# Nanobody variants against ribosomal silencing factor RsfS

Target, RsfS from Blochmannia: MQSDVLKEFIVNVIYNIQGQDIACFDISGKTNITDIMIICTGMSRRHVISISQEILRKSRSLGLQPYGAEGMSIGEWVLVDLGDLVIHVMQKEIRKLYELEKLWN

Starting nanobody, numbered sequentially along the chain: QVQLVESGGGLVQPGGSLRLSCAASGFTFSVYWMIWVRQAPGKGPEWIAYIQNGFSKYRDDSTKGRFTISRDNAKNTLYLQMTSLKPEDTALYYCARGDWLTLEIDYRGPGTQVTVSS

Co-folded model of the target and the binder:
């Protein structure tokens, strides 16, 4: 599947489960690590986990084999690896903390 | 000021092992992606592995079974455990930090030399 098509699919999955503040970054020209980074915000730890689980379920329904997810047990920040896409699913407060730390550095 | 300082390189025989360390200071270590990169003589830089929030990814299968990236956020230290070293692993190894969101590299260390030779 083309990375742009997969990106649009994943954005729609996030939108349909009420994920907030979705942003996408195309990094394919910068590194070979992945093509696209997606970030979105969950309103609670449970919502972060639910968004992450839905991404995994819907990706598998397309025949993808997700490389995995990290952070599911806590639900503050989950990284979901789909190979050509990596998705950050973060609690609002955790996302703000990391954005603030970037301003100070 | 941001500093990254690598150590643990040296001369090692084929089949040997080394553990590289990267000591970080001057920034909040835990919020950044950390990356190991190597540059062999006459070659361009080649990323090896990166790590954040317990999640790690390796460039290819040729190093995945032999190299392990890890970090200790309490000690502000990044590690690369290398085993089964081959002459083609000879390179300058350096760590770099990547933006927590986009993975864009903005600082790197001076590197530590790894030489694999009989």
């Amino acid at each position: 599947m083309q990375s742009d098509v997969l990106k649009e699919f994943i954005v729609n999955v996030i939108y349909n489960i009420q994920g907030q503040d979705i942003a996408c970054f195309d990094i394919s020209g910068k590194t070979n690590i992945t093509d696209i980074m997606i970030i979105c915000t969950g309103m609670s730890r449970r919502h972060v986990i639910s968004i992450s689980q839905e991404i995994l379920r819907k990706s598998r329904s397309l025949g993808l084999q997700p490389y995995g997810a990290e952070g599911m047990s806590i639900g503050e920040w989950v990284l979901v690896d789909l190979g050509d896409l990596v998705i950050h699913v973060m609690q609002k407060e955790i996302r703000k903390l990391y954005e603030l730390e970037k301003l100070w550095n | 000021q941001v500093q990254l300082v690598e150590s643990g390189g040296g001369l090692v025989q084929p089949g040997g092992s080394l553990r590289l360390s990267c000591a970080a200071s001057g920034f909040t270590f835990s919020v950044y992606w950390m990356i190991w990169v190597r540059q062999a003589p006459g070659k361009g830089p080649e990323w090896i592995a990166y790590i954040q929030n317990g999640f790690s990814k390796y460039r290819d299968d040729s190093t995945k079974g032999r190299f392990t990236i890890s970090r200790d956020n309490a000690k502000n230290t990044l590690y690369l455990q290398m085993t089964s070293l081959k002459p083609e692993d000879t390179a300058l190894y350096y760590c770099a930090r990547g933006d927590w969101l986009t993975l864009e590299i903005d600082y790197r260390g001076p590197g530590t030399q790894v030489t694999v030779s009989s």

All structures and effects on binding here are computed predictions, not measurements.

## p.Trp100Tyr

The binder with p.Trp100Tyr is predicted to bind less avidly than the starting design, which remains the baseline. Trp100, in CDR3, lies against target Ile39, Trp77, Met90, Tyr98 and Glu99. The tyrosine variant has no reliable pose, perhaps because its smaller ring covers less of this largely hydrophobic patch.

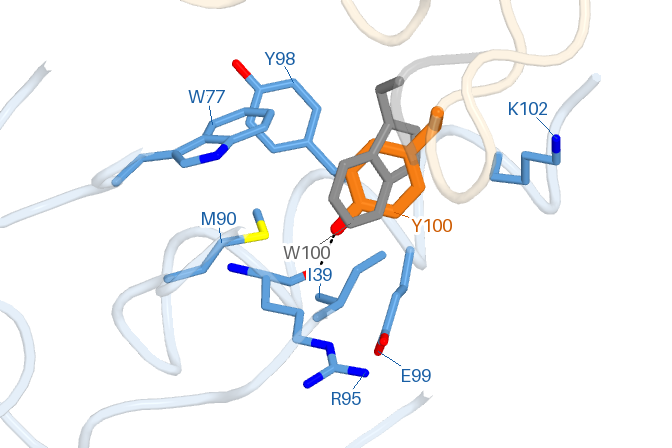
The p.Trp100Tyr swap, old side chain gray and new one orange, with target residues including Trp77, Met90 and Tyr98 in blue. Dashes in these pictures mark polar contacts in a single prediction; the text goes by what most predictions agree on, which may be fewer bonds.

## p.Leu101Asp

In the model, p.Leu101Asp seems unfavorable to binding and is dropped. Leu101 of CDR3 nestles against target Phe25, Ile39 and His88. The variant cannot be placed with confidence, and the likely problem is the cost of burying a carboxylate among those side chains.

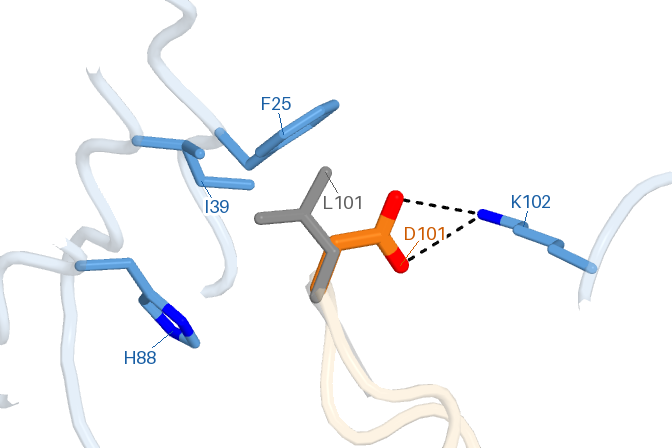
The p.Leu101Asp swap beside target Phe25, Ile39 and His88.

## p.Val31Leu/p.Gln52Ile/p.Trp100Phe

Against RsfS, p.Val31Leu/p.Gln52Ile/p.Trp100Phe is a better predicted binder than the baseline and replaces it. In CDR1, Leu31 keeps valine's contacts with target Tyr98 and Glu101 and adds a backbone hydrogen bond to that tyrosine. In CDR2, Ile52 reaches target Leu79 and His88 as well as Trp77, which glutamine already touches. Phe100 retains target Trp77, Met90 and Tyr98 but loses Ile39 and Glu99.

The pose also shifts: among other changes, binder Trp33 moves from target Leu79 to Met37, and binder Asn53 loses its hydrogen bond to the target Trp77 backbone. Nonpolar packing by Ile52 may help, but no swap's contribution is isolated here.

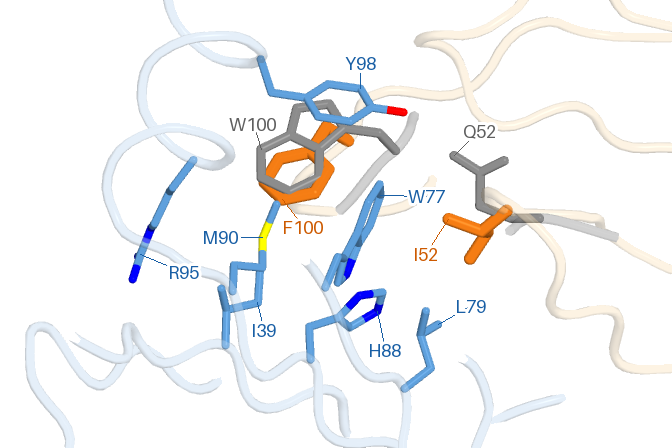
The p.Trp100Phe and p.Gln52Ile swaps with target Trp77, Leu79, His88, Met90 and Tyr98.

## p.Lys57Trp/p.Thr102Glu

Variant p.Lys57Trp/p.Thr102Glu gives a large loss of predicted affinity, so the baseline stands. Lys57 of CDR2 forms a salt bridge with target Asp81, hydrogen-bonds to the Gly83 backbone and touches Ile33 and Val86. Thr102 of CDR3 only grazes target Lys30. No dependable pose emerges; losing the charge pair is a plausible cause, though either swap could contribute.

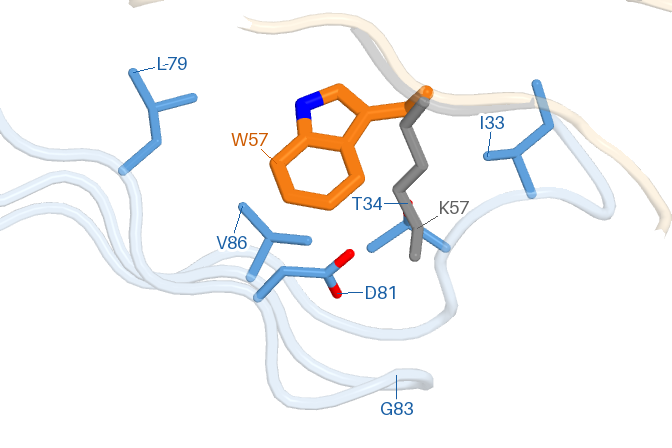
The p.Lys57Trp swap, overlaid on the earlier pose, with target Ile33, Asp81, Gly83 and Val86.

## p.Glu104Val

If p.Glu104Val is introduced, binding is expected to weaken, and the swap is not kept. Glu104 of CDR3 makes a salt bridge with target Lys30. The variant's placement is uncertain, but valine cannot pair with a positive charge, which probably accounts for the loss.

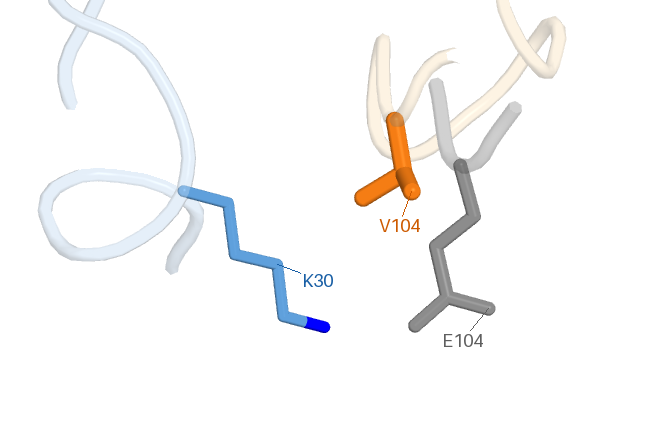
The p.Glu104Val swap beside target Lys30.

## p.Arg59Tyr

With p.Arg59Tyr, the binder is expected to bind far less avidly than the baseline. Arg59 of CDR2 rests against target Asn32, while the tyrosine variant finds no convincing pose. That lone contact does not explain so large an effect.

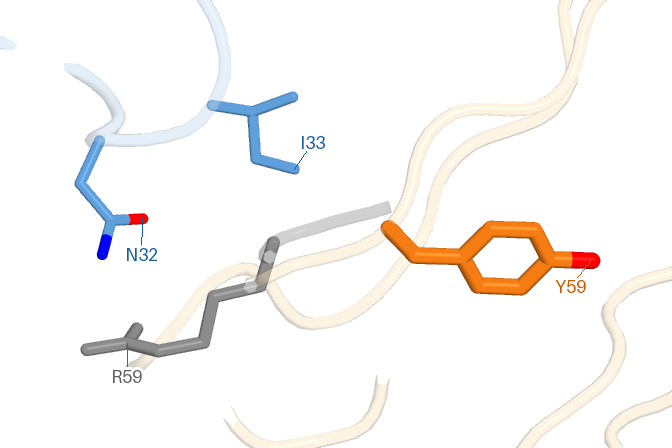
The p.Arg59Tyr swap, superimposed on the earlier pose, near target Asn32 and Ile33.

## p.Asn53Val

Placed in the baseline, p.Asn53Val seems strongly unfavorable to modelled binding. Asn53 of CDR2 leans on target Trp77, and valine's contacts cannot be assigned. The loop may need a polar side chain or tolerate branching near the backbone poorly, but the contacts do not settle this.

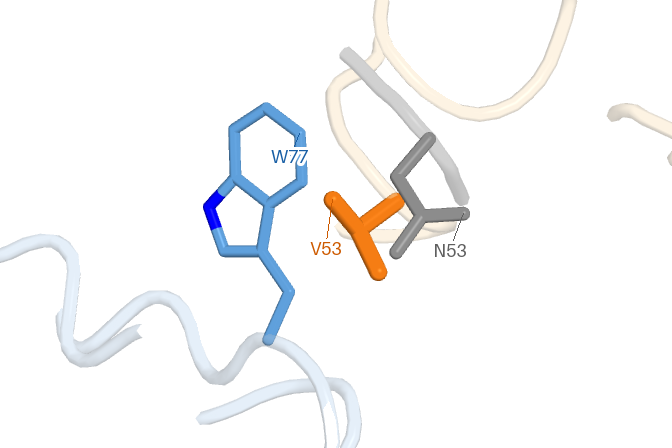
The p.Asn53Val swap next to target Trp77.

## p.Leu31Asn/p.Trp33Phe/p.Ile52Leu

For this target, p.Leu31Asn/p.Trp33Phe/p.Ile52Leu is a far worse predicted binder than the baseline. Before the swaps, binder Leu31 meets target Tyr98 and Glu101, binder Trp33 meets target Met37, and binder Ile52 meets target Trp77, Leu79 and His88. Afterward the pose is unresolved. Added polarity at 31 or altered shape at 33 and 52 could each disturb packing.

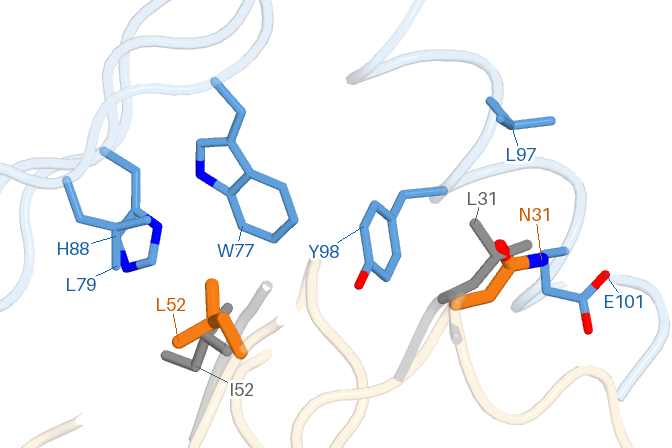
The p.Ile52Leu and p.Leu31Asn swaps, laid on the earlier pose, with target Trp77, Leu79, His88, Tyr98 and Glu101.

## p.Gly26Gln/p.Glu104Tyr

Variant p.Gly26Gln/p.Glu104Tyr brings a steep fall in predicted affinity and is set aside. Gly26 of CDR1 just brushes target Asn105, while binder Glu104 pairs with target Lys30. There is no trustworthy new pose. Removing the acid again accompanies a loss, though replacing a flexible glycine may add to it.

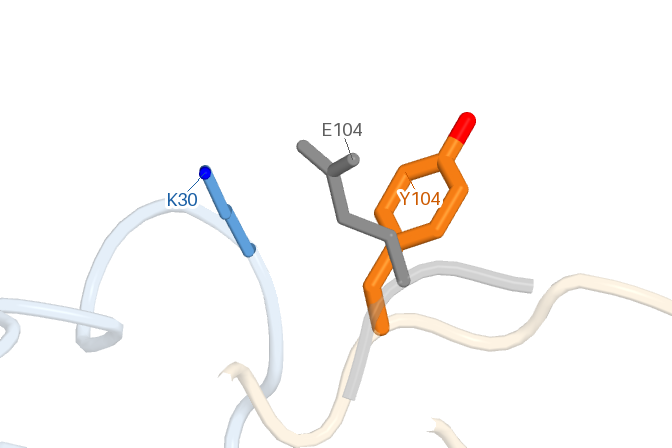
The p.Glu104Tyr swap beside target Lys30.

## p.Gly54Ser/p.Leu103Arg

If p.Gly54Ser/p.Leu103Arg enters the baseline, binding is predicted to weaken sharply. Gly54 of CDR2 hardly reaches target Glu70, whereas Leu103 of CDR3 sits against target Ile27 and Met37. The variant does not dock convincingly. A charge on that nonpolar patch is the likelier problem, but the serine is not tested alone.

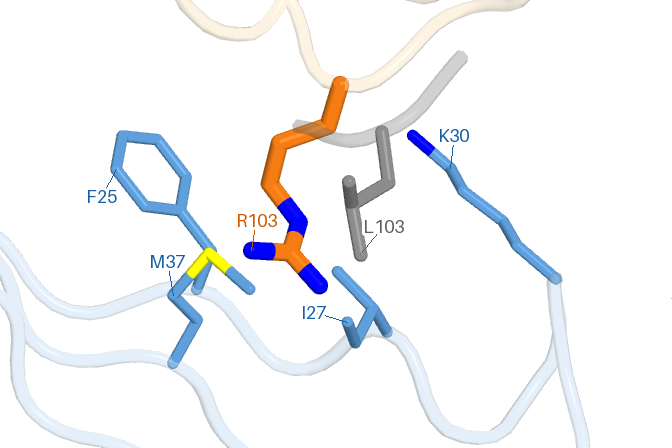
The p.Leu103Arg swap, overlaid on the earlier pose, with target Phe25, Ile27, Lys30 and Met37.

## p.Arg59Tyr/p.Phe100Asp/p.Leu103Ile

The binder carrying p.Arg59Tyr/p.Phe100Asp/p.Leu103Ile should, by prediction, bind much less avidly than the baseline. Binder Arg59 contacts target Asn32, binder Phe100 covers target Trp77, Met90 and Tyr98, and binder Leu103 touches target Ile27 and Met37. Their replacements cannot be positioned reliably. The tyrosine is already costly alone, and aspartate probably suits the aromatic patch poorly, so little can be inferred about Ile103.

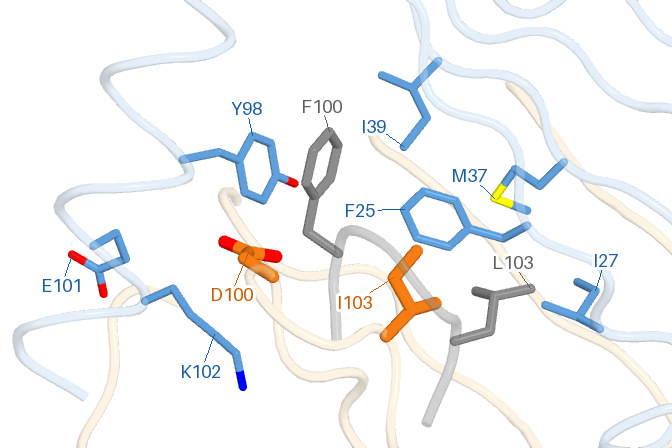
The p.Leu103Ile and p.Phe100Asp swaps, superimposed on the earlier pose, with target Ile27, Met37, Ile39 and Tyr98.

## p.Gly26Ser/p.Asn53Leu

It seems that p.Gly26Ser/p.Asn53Leu is unfavorable to computed binding, leaving the baseline unchanged. Binder Gly26 skims target Asn105 and binder Asn53 contacts target Trp77; the variant's own interface is uncertain. As with valine, a nonpolar residue at 53 brings no evident benefit, although the serine confounds the comparison.

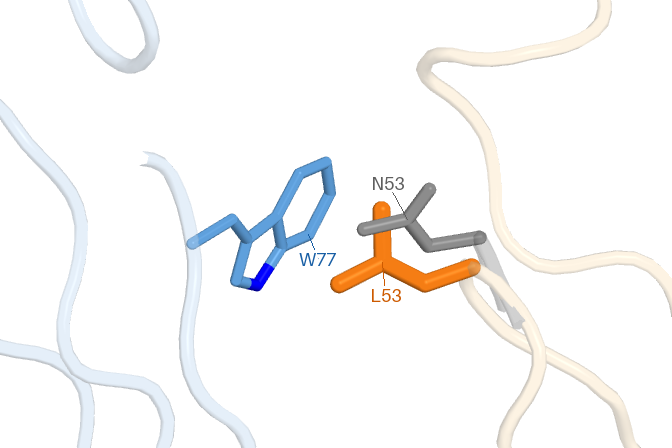
The p.Asn53Leu swap next to target Trp77.

## p.Ile52Ser/p.Glu104Asp

Toward RsfS, p.Ile52Ser/p.Glu104Asp is modelled as a far worse binder than the baseline. With no firm pose to inspect, two explanations remain open. Serine may be too small and polar to replace binder Ile52 against target Trp77, Leu79 and His88. Aspartate keeps the charge of binder Glu104 but may fall short of target Lys30.

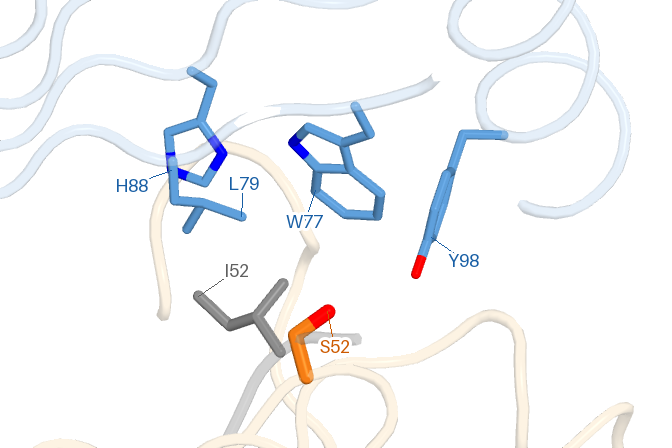
The p.Ile52Ser swap, laid on the earlier pose, with target Trp77, Leu79 and His88.

## p.Phe100Trp

Variant p.Phe100Trp gives a large gain in predicted affinity and becomes the baseline. Binder Trp100 keeps phenylalanine's contacts with target Trp77, Met90 and Tyr98 and adds Ile39, Glu99 and Lys102. Elsewhere, binder Trp33 gains target Leu79 and binder Leu101 gains target Phe25, while binder Thr28 and Tyr32 lose interactions with target Glu101, and binder Asn53 leaves target Trp77.

The larger indole probably fills this patch better than a single ring, consistent with the tyrosine result. This suggests that the earlier triple swap containing Phe100 succeeds despite it.

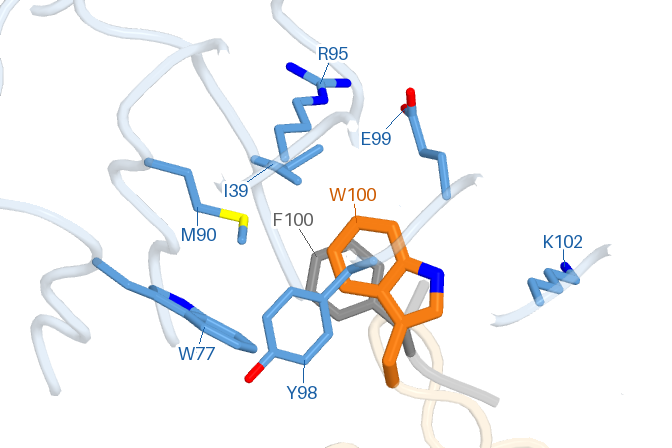
The p.Phe100Trp swap among target Ile39, Trp77, Met90, Tyr98, Glu99 and Lys102.

## p.Leu31Asn/p.Trp100Val

If p.Leu31Asn/p.Trp100Val is introduced into this baseline, binding is expected to weaken greatly. Binder Leu31 lies against target Tyr98 and Glu101, and binder Trp100 spans the patch around target Trp77, Met90 and Tyr98. The new contacts are undetermined, but both swaps remove nonpolar surface that probably supports the interface.

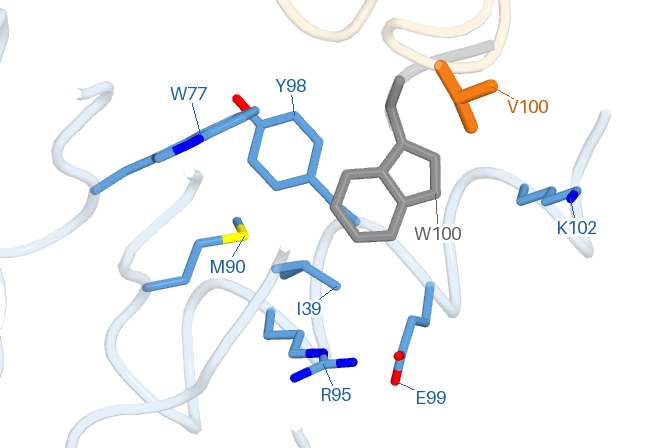
The p.Trp100Val swap, overlaid on the earlier pose, with target Ile39, Trp77, Met90 and Tyr98.

## p.Leu31Asn/p.Trp100Phe/p.Leu101Gln

The binder with p.Leu31Asn/p.Trp100Phe/p.Leu101Gln is predicted to bind far less avidly than the baseline. Polar amides replace binder Leu31, beside target Tyr98 and Glu101, and binder Leu101, beside target Phe25, Ile39 and His88. No credible pose results. Phenylalanine at 100 already ranks well below tryptophan, so any added cost of the amides is unknown.

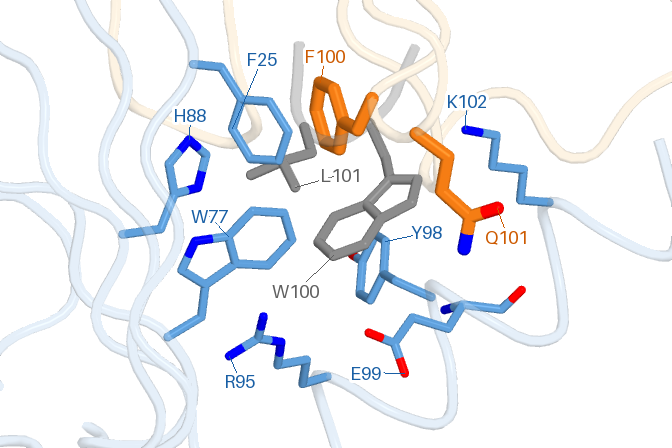
The p.Trp100Phe and p.Leu101Gln swaps, superimposed on the earlier pose, with target Phe25, Trp77, His88 and Tyr98.

## p.Leu31Ile/p.Trp33Ala

Placed in the baseline, p.Leu31Ile/p.Trp33Ala seems strongly favorable to predicted binding, and both CDR1 swaps are kept. Ile31 retains target Tyr98 and Glu101 and adds Asn105. Ala33 makes no steady contact, giving up tryptophan's packing against target Met37, Leu79 and His88. Meanwhile, binder Ile52 regains target Leu79 and His88, and binder Asn53 returns to target Trp77. Removing the bulky ring may let CDR2 settle closer, though neither swap is tested alone.

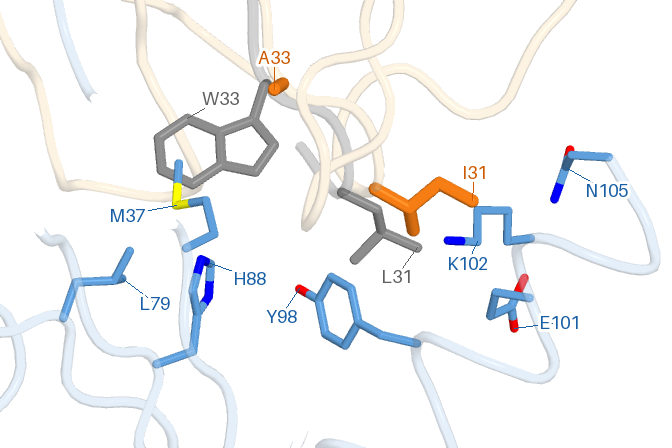
The p.Leu31Ile and p.Trp33Ala swaps with target Met37, Leu79, His88, Tyr98, Glu101 and Asn105.

## The resulting design and what RsfS favors

The best design overall is p.Val31Ile/p.Trp33Ala/p.Gln52Ile relative to the start. It ranks far above the start in predicted binding, with a confidently modelled interface.

Final nanobody: QVQLVESGGGLVQPGGSLRLSCAASGFTFSIYAMIWVRQAPGKGPEWIAYIINGFSKYRDDSTKGRFTISRDNAKNTLYLQMTSLKPEDTALYYCARGDWLTLEIDYRGPGTQVTVSS

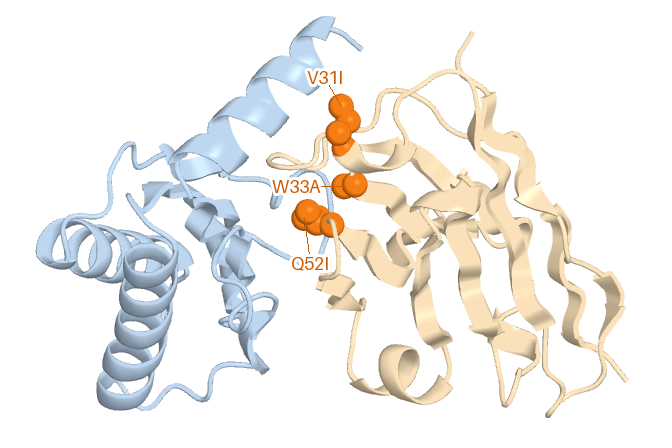
The final complex, target pale blue and binder pale orange, with the side chains that differ from the start as orange spheres.

The predictions favor a hydrophobic CDR3. Tryptophan at binder position 100 covers target Ile39, Trp77, Met90 and Tyr98, and single swaps rank it above both phenylalanine and tyrosine. Binder Leu101 fits target Phe25, Ile39 and His88, and binder Leu103 fits target Ile27 and Met37. Isoleucines at 31 and 52 with a small residue at 33 are also favored, on evidence from combined swaps. Binder Trp47 and Tyr50 add aromatic packing around target Ile33, as does binder Phe55 around target Leu79, though none is varied.

Around this core, the predictions favor keeping binder Lys57 opposite target Asp81 and binder Glu104 near target Lys30, although the latter pair ends as a packing contact. Binder Asp99 supplies an untested salt bridge to target Lys102. Binder Asn53 and Arg59 are best retained, for reasons the contacts leave unclear. The changes to avoid, on these predictions, are shrinking Trp100, putting charged or polar side chains on the hydrophobic patches, and removing the charges that complement the target.